# Side-chain variants of a nanobody against a staphylococcal DUF2829 protein

The surface this nanobody covered on the DUF2829 domain-containing protein from Staphylococcus was made mostly of loops and strands, with a short stretch of helix alongside. It mixed exposed hydrophobic side chains with polar and charged ones.

Target sequence: MNIQDATKLATKHLVTMTRSEWDTSHKTEILPTNDEFLQCIVVGKNGNSITKYWEPSANDLLADDWIVKGQE

Starting nanobody sequence: QVQLVESGGGLVQPGGSLRLSCAASGFTFSLGVMIWVRQAPGKGPEWIAVIFKDGTIIRDDSTKGRFTISRDNAKNTLYLQMTSLKPEDTALYYCARLGSEYSGFKYRGPGTQVTVSS

Predicted starting complex, target first:
């Protein structure tokens, strides 16, 4: 899905989103928030965030391989 | 209705430890995504750690694993265990509940002051 649809689902269900490309590589996830100071939180491998806030590339914004990481 | 009340702050020497508590009411605590945030004098707020409803944790790398978030759903309480405290950890610490996409407000408590000084 595109980033807009992924962000809507992730914020609605309070879960992370990622790109399919990332899920097979560095396993980075994004927790998008609607909070002005939390913004978008980077979830690194093993739950450690090396970068506190997400700094997307244009490729990330335009990507269509976004997925939502849900709980069942 | 949502209420969050922090406690456990105080004055501690460098290298010391503190355990902060956040008592929650007014929502189903076990379904909440909970966050510890701090605000140092003259700085903006910064998140420290997040705990999801399944117990999964995200922590900010700058604390180098010195801080551990946890929850006790039976007691409706969120915790932050802090060790190896440094003067730069001096801040107002507050807990927050992450709002959904339609919430304009994050629910947060008034905070508890942590001061690390010799």
């Amino acid at each position: 899905m595109n980033i807009q649809d992924a962000t809507k689902l992730a914020t609605k269900h309070l879960v992370t989103m990622t790109r399919s490309e990332w899920d097979t590589s560095h396993k980075t996830e994004i927790l998008p928030t609607n909070d002005e100071f939390l913004q978008c939180i980077v979830v690194g491998k093993n739950g450690n965030s090396i970068t506190k806030y997400w700094e997307p590339s244009a490729n990330d914004l335009l990507a269509d391989d976004w997925i939502v990481k849900g709980q069942e | 209705q949502v209420q969050l009340v922090e406690s456990g702050g105080g004055l501690v020497q460098p290298g010391g430890s503190l355990r902060l508590s956040c008592a929650a009411s007014g929502f189903t605590f076990s379904l909440g995504v909970m966050i510890w945030v701090r605000q140092a004098p003259g700085k903006g707020p910064e998140w420290i750690a997040v705990i999801f409803k399944d117990g999964t944790i995200i922590r900010d790398d700058s604390t180098k694993g010195r801080f551990t978030i946890s929850r006790d759903n039976a007691k409706n309480t969120l915790y932050l265990q802090m060790t190896s405290l440094k003067p730069e950890d001096t801040a107002l610490y507050y807990c927050a509940r992450l709002g959904s996409e339609y919430s304009g407000f994050k629910y947060r408590g008034p905070g508890t002051q942590v001061t690390v000084s010799s």

All structures and binding outcomes here came from a structure prediction model, and none was measured in an assay. Numbering runs sequentially along each chain, not by an antibody scheme, and residues belong to the nanobody unless marked as the target's. Each variant was made from the working design, meaning the best so far, and compared with it.

Variant 1. Leu98 to Glu, in CDR3, was predicted to bind worse than the start. The leucine had rested against target Leu14, Leu31 and Thr33, and with glutamate the model could not place the nanobody reliably. A carboxylate is costly to bury, which probably made it a poor match for this largely nonpolar patch.

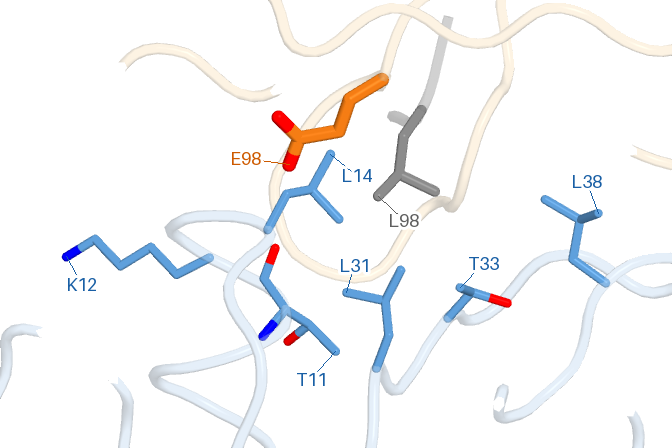
Leu98 to Glu near target Leu14, Leu31 and Thr33, with the old side chain gray, the new one orange and target residues blue. In every panel, a dashed line is a polar contact in that particular model; only those that persist from model to model count as bonds in the text.

Variant 2. Lys106 to Ser, in CDR3, was predicted to bind better and became the working design. Both side chains lay against target Asp35. Elsewhere, Phe52 gained contact with target Thr16, Lys53 hydrogen-bonded to the backbone of target His13, and Asp61 hydrogen-bonded to target Asn48. The shorter side chain may have let the whole nanobody settle more closely.

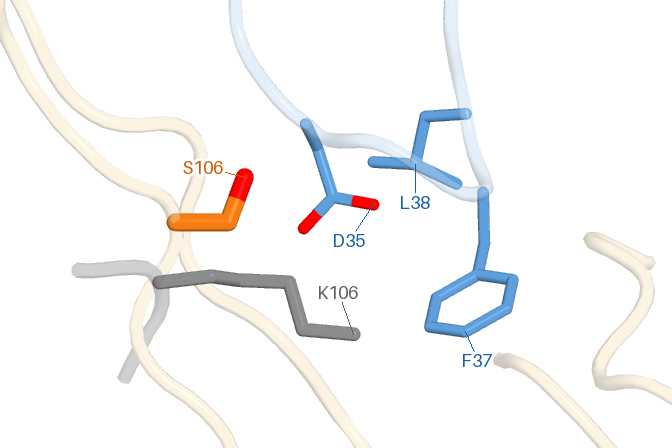
Lys106 to Ser beside target Asp35, Phe37 and Leu38.

Variant 3. With Ile35 to Met in CDR1 and Gly99 to Ile in CDR3, the nanobody was predicted to bind worse. Position 35 still met target Leu38, and position 99 still grazed target Leu14. Val50 and Leu98 added packing on target Leu38, but the contacts gained in variant 2 disappeared. The added bulk may have shifted the pose, though neither mutation could be singled out.

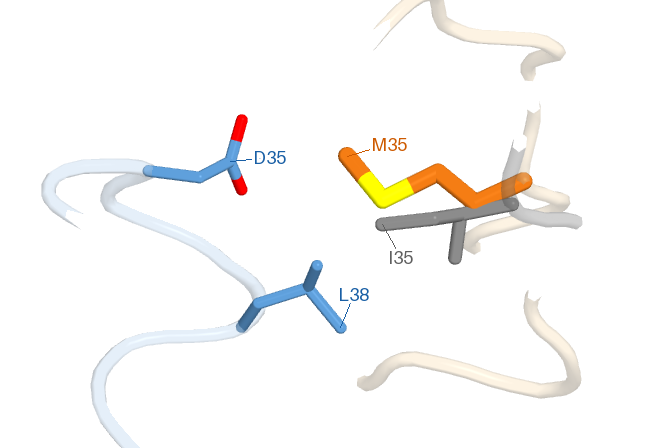
Ile35 to Met with target Asp35 and Leu38.

Variant 4. Ile35 to Leu, paired with Phe52 to Tyr in CDR2, was predicted to bind worse. Leucine kept the contact with target Leu38. Tyrosine held target Leu31 but lost target Thr16, and the hydrogen bonds from Lys53 to target His13 and Asp61 to target Asn48 went too. Both swaps were conservative, and either could have disturbed the fit.

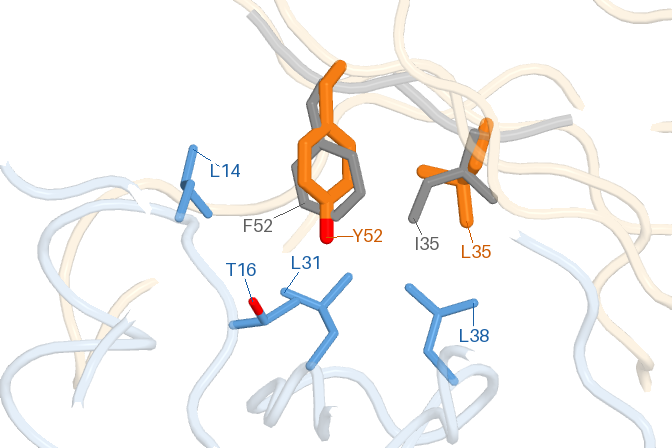
Phe52 to Tyr and Ile35 to Leu among target Leu14, Thr16, Leu31 and Leu38.

Variant 5. Changing Ser106 to Phe gave a design predicted to bind worse. Serine had sat against target Asp35, whereas phenylalanine yielded no dependable model of the complex. A large nonpolar ring was plausibly an awkward neighbour for that acidic loop residue.

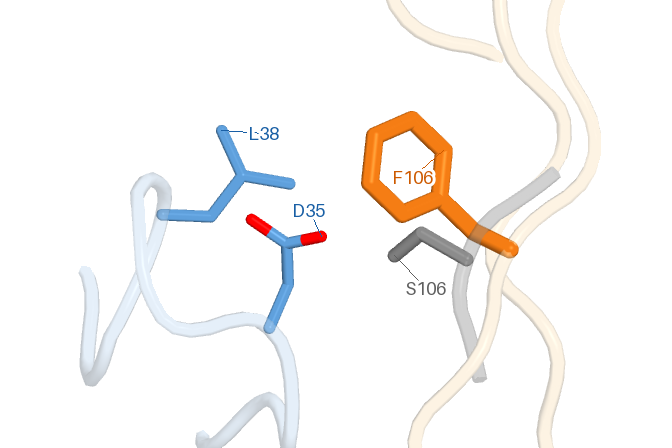
Ser106 to Phe near target Asp35 and Leu38.

Variant 6. Ser106 to Arg was predicted to bind worse. Arginine kept the contact with target Asp35 and added a salt bridge to it, but Phe52 parted from target Thr16 and Asp61 from target Asn48. With lysine, phenylalanine and arginine all behind serine, small size seemed to matter more here than complementary charge.

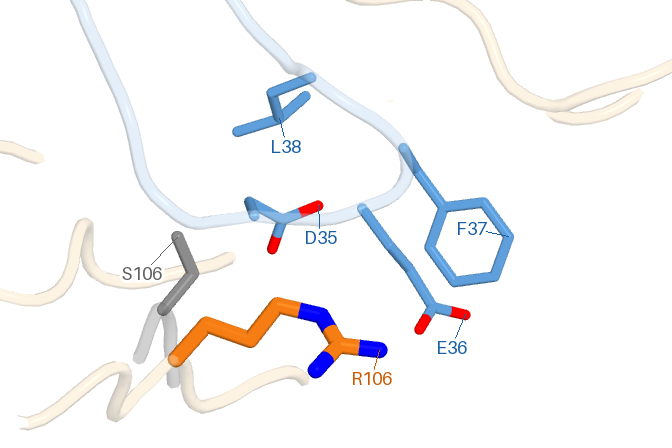
Ser106 to Arg beside target Asp35, Glu36, Phe37 and Leu38.

Variant 7. Combining Phe52 to Tyr with Gly104 to Ile in CDR3 produced a nanobody predicted to bind far worse. Phe52 had covered target Thr16 and Leu31, and Gly104 had brushed target Asn34. The new pose was too uncertain to interpret. The added hydroxyl or the loss of glycine's backbone freedom could have contributed, but neither was tested alone.

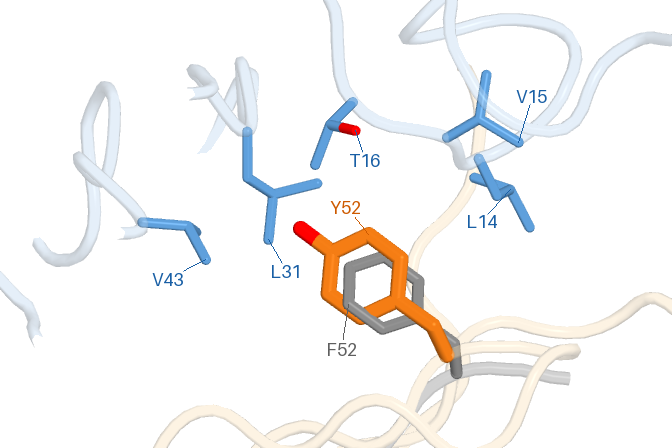
Phe52 to Tyr with target Leu14, Thr16, Leu31 and Val43.

Variant 8. Leu98 to Ala was predicted to bind worse. The leucine's packing on target Leu14, Leu31 and Thr33 gave way to a complex the model could not settle. Since alanine removes bulk without adding charge, this suggested that the patch needed filling, beyond simply being kept free of an acid.

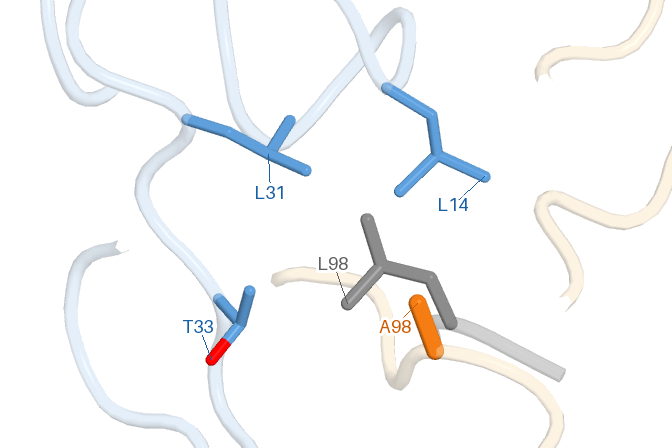
Leu98 to Ala facing target Leu14, Leu31 and Thr33.

Variant 9. After Ser103 to Leu in CDR3, the nanobody was predicted to bind about as well as before, and serine was retained. It had only skimmed target Asn34, and leucine found no consistent partner. Extra hydrophobic surface apparently offered nothing where there was little to cover.

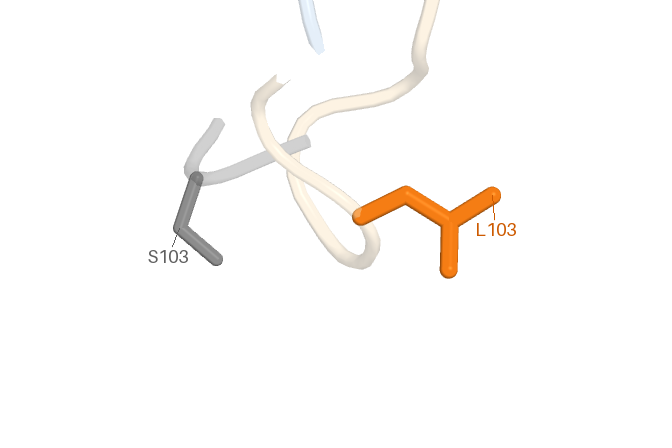
Ser103 to Leu, with the old nanobody laid onto the new pose and no target residue near enough to draw.

Variant 10. Val33 to Met, in CDR1, was predicted to bind worse. Valine had contacted target Leu14, and methionine reached target Leu31 as well. However, Lys53 lost its hydrogen bond to target His13, and Asp61 came away from target Asn48. The longer side chain may have gained local contact at the expense of the wider fit.

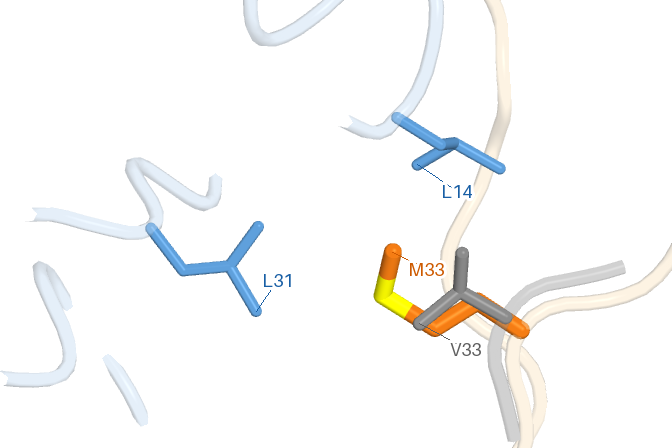
Val33 to Met next to target Leu14 and Leu31.

Variant 11. Thr56 to Arg in CDR2, together with Phe105 to Tyr in CDR3, was predicted to bind better, and both entered the working design. Threonine had made no lasting contact, while arginine formed a salt bridge with target Glu29. Position 105 went from grazing target Asn34 to having no stable partner. The salt bridge was the most visible explanation, but no variant separated the two mutations.

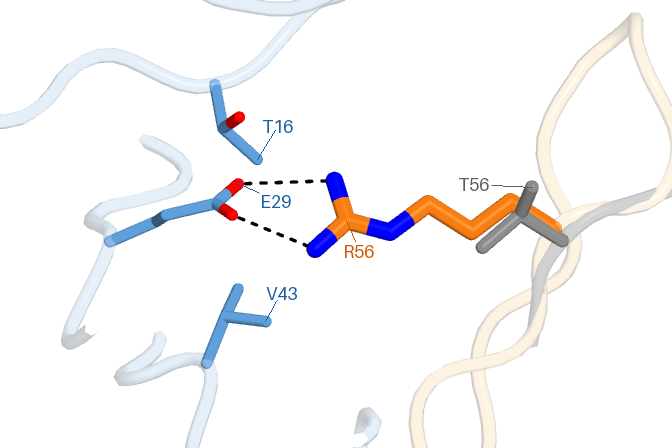
Thr56 to Arg with target Thr16, Glu29 and Val43.

Variant 12. Changing Ile58 to Leu in CDR2 gave a variant predicted to bind worse. Leucine stayed on target Val43 and also touched target Gly47, while Asp61 lost its packing and hydrogen bond with target Asn48. These isomers differ in where they branch, so the altered shape may have nudged that target loop.

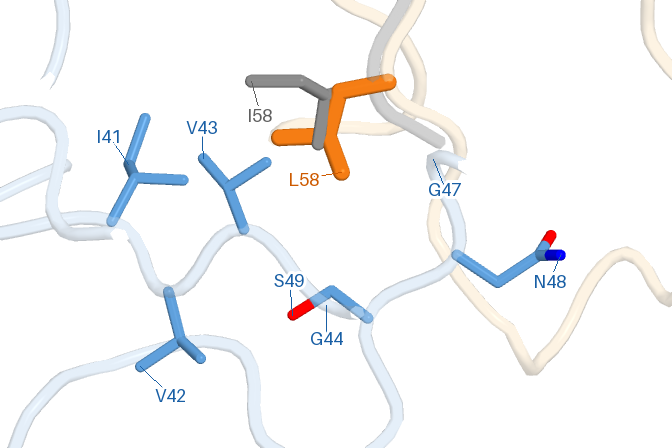
Ile58 to Leu near target Val43, Gly47, Asn48 and Ser49.

Variant 13. A design carrying Lys53 to Arg in CDR2 and Leu98 to Glu was predicted to bind far worse. Arginine lost the lysine's light touch on target His13, and glutamate kept target Leu14 but not target Leu31 or Thr33. Lys64 gained a hydrogen bond to target Asn48 as Asp61 left it, and Arg59 lost its backbone bond to target Ser49. The result agreed with variant 1, though the arginine's share was unknown.

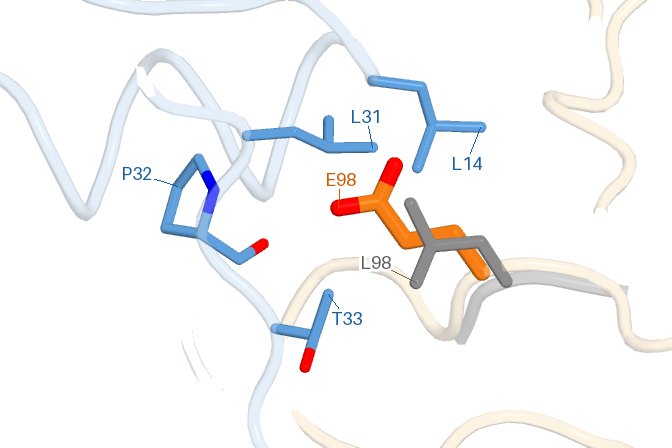
Leu98 to Glu with target Leu14, Leu31, Pro32 and Thr33.

Variant 14. Lys53 to Leu was predicted to bind worse. Lysine had just reached target His13, leucine made no persistent contact, and Asp61 again separated from target Asn48. Leucine cannot donate the hydrogen bond that lysine made to the target backbone in some models, which may explain part of the loss.

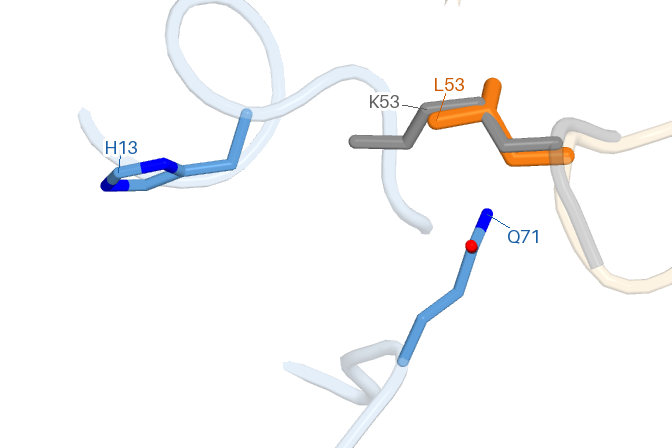
Lys53 to Leu near target His13 and Gln71.

Variant 15. With Arg59 to Lys in CDR2, predicted binding was essentially unchanged, and arginine stayed. Both residues formed backbone-to-backbone hydrogen bonds with target Gly47 and Ser49. That pairing did not involve the side chain, which probably explained the tolerance.

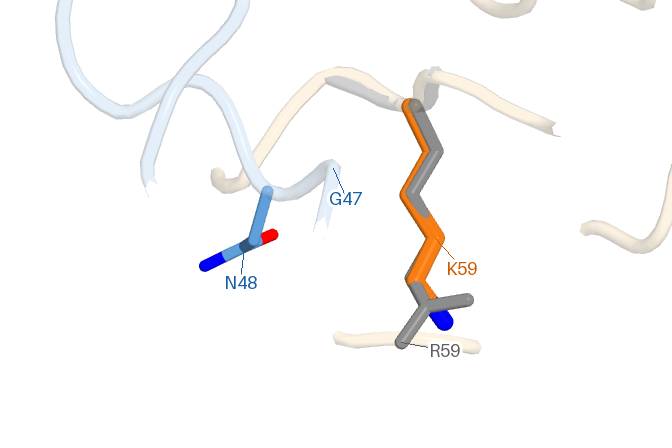
Arg59 to Lys beside target Gly47 and Asn48.

Variant 16. Gly99 to Tyr plus Glu101 to Gln, both in CDR3, was predicted to bind worse. Tyrosine only brushed target Leu14, as glycine had, and glutamine lost the glutamate's faint contact with target Thr11. Asp61 also let go of target Asn48. The small local changes did not reveal which mutation mattered.

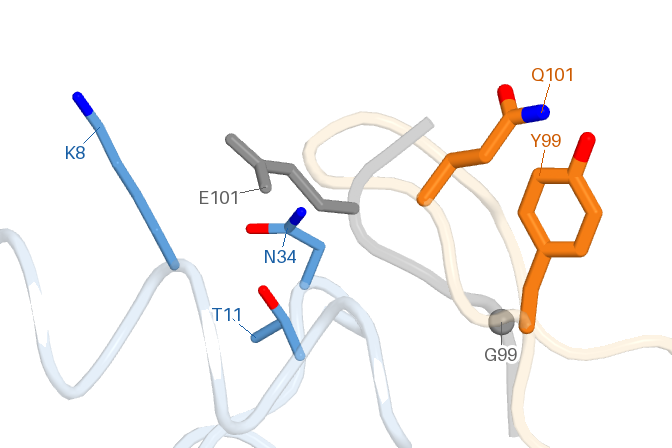
Glu101 to Gln and Gly99 to Tyr with target Lys8, Thr11 and Asn34.

Variant 17. Ile58 to Val was predicted to bind far better and was carried into the working design. Valine lay against target Val43 just as isoleucine had, so the contacts did not explain the size of the gain. The order of valine, then isoleucine, then leucine suggested a tight spot suited to a compact, beta-branched side chain.

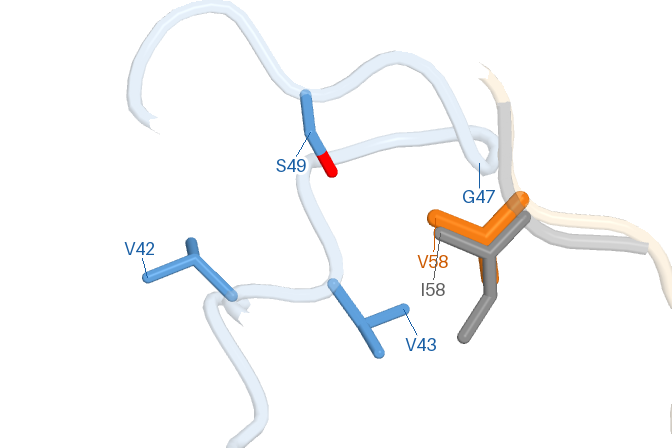
Ile58 to Val near target Val42, Val43, Gly47 and Ser49.

Variant 18. On its own, Gly99 to Tyr was predicted to bind worse. Glycine had lightly touched target Thr11 and Leu14, and tyrosine grazed only the latter. Framework Arg108 also lost a salt bridge with target Asp35. Glycine may have allowed a CDR3 shape that larger residues disturbed, consistent with variants 3 and 16.

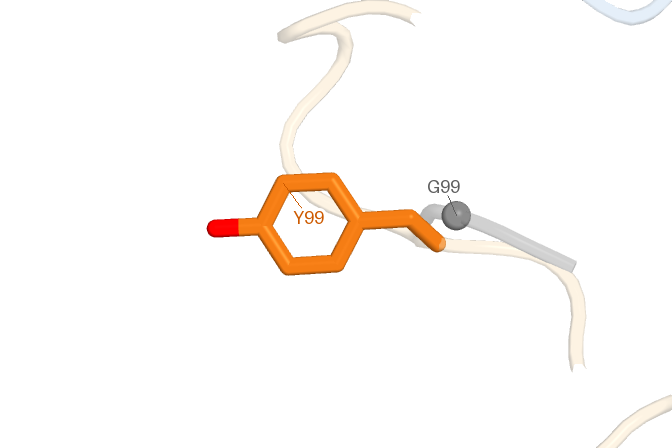
Gly99 to Tyr, with no target residue close enough to draw.

Variant 19. Val50 to Trp, in CDR2, was predicted to bind far worse. Valine had scarcely reached target Leu31 and Ile41, whereas tryptophan pressed on both and on target Leu38 and Ile50. Around it, Trp47 traded target Ile41 for target Leu38, Val58 picked up target Ile50, Ile35 lost target Leu38, and Glu46 lost its salt bridge to target Lys52. The large ring probably displaced neighbours that already fitted well.

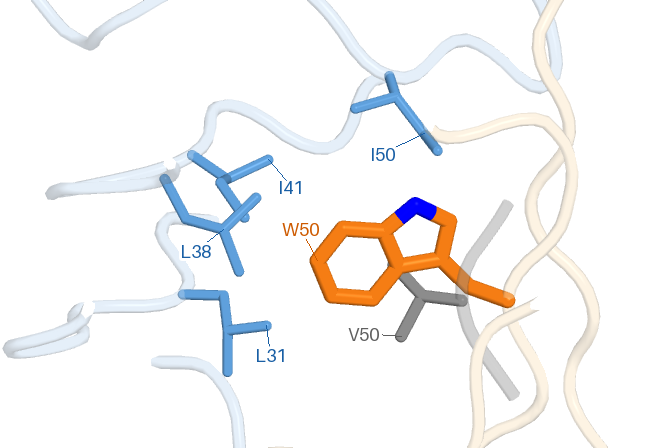
Val50 to Trp among target Leu31, Leu38, Ile41 and Ile50.

The best design overall was variant 17, which carried Lys106 to Ser, Thr56 to Arg, Phe105 to Tyr and Ile58 to Val. It was predicted to bind far better than the start, with a confidently modelled interface.

Final nanobody sequence: QVQLVESGGGLVQPGGSLRLSCAASGFTFSLGVMIWVRQAPGKGPEWIAVIFKDGRIVRDDSTKGRFTISRDNAKNTLYLQMTSLKPEDTALYYCARLGSEYSGYSYRGPGTQVTVSS

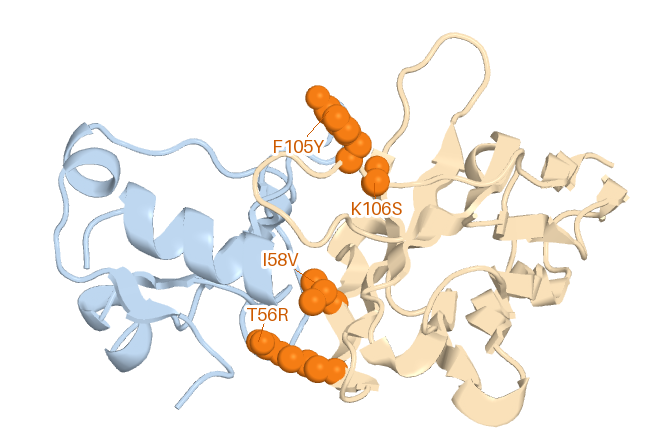
The whole final complex, with the target pale blue, the nanobody pale orange and the side chains that differ from the start as orange spheres.

For this target, the predictions favored a closely fitted hydrophobic centre. Leu98 covered target Leu14, Leu31 and Thr33, supported by Val33 and Phe52, while Ile35 met target Leu38 and a compact Val58 met target Val43. The framework also contributed, although it was never varied: Pro45 lay on target Phe37, Trp47 on target Ile41, Ser49, Lys52 and Tyr53, and the acidic Glu46 and Asp60 paired with target Lys52.

Around that centre, the predictions favored a small, polar Ser106 beside target Asp35, Lys53 near target His13, and glycine at position 99. Arg56 opposite target Glu29 was favored too, though tested only with Tyr105. Arg59 and Asp61 paired with the backbone of the target loop spanning Gly47 to Ser49, and many poorer variants lost the contact between Asp61 and target Asn48. The changes to avoid were an acidic or tiny residue at 98, leucine at 53 or 58, and extra bulk at 33, 50, 99 or 106. Even when a larger side chain added local packing, predicted binding tended to fall as contacts elsewhere were lost.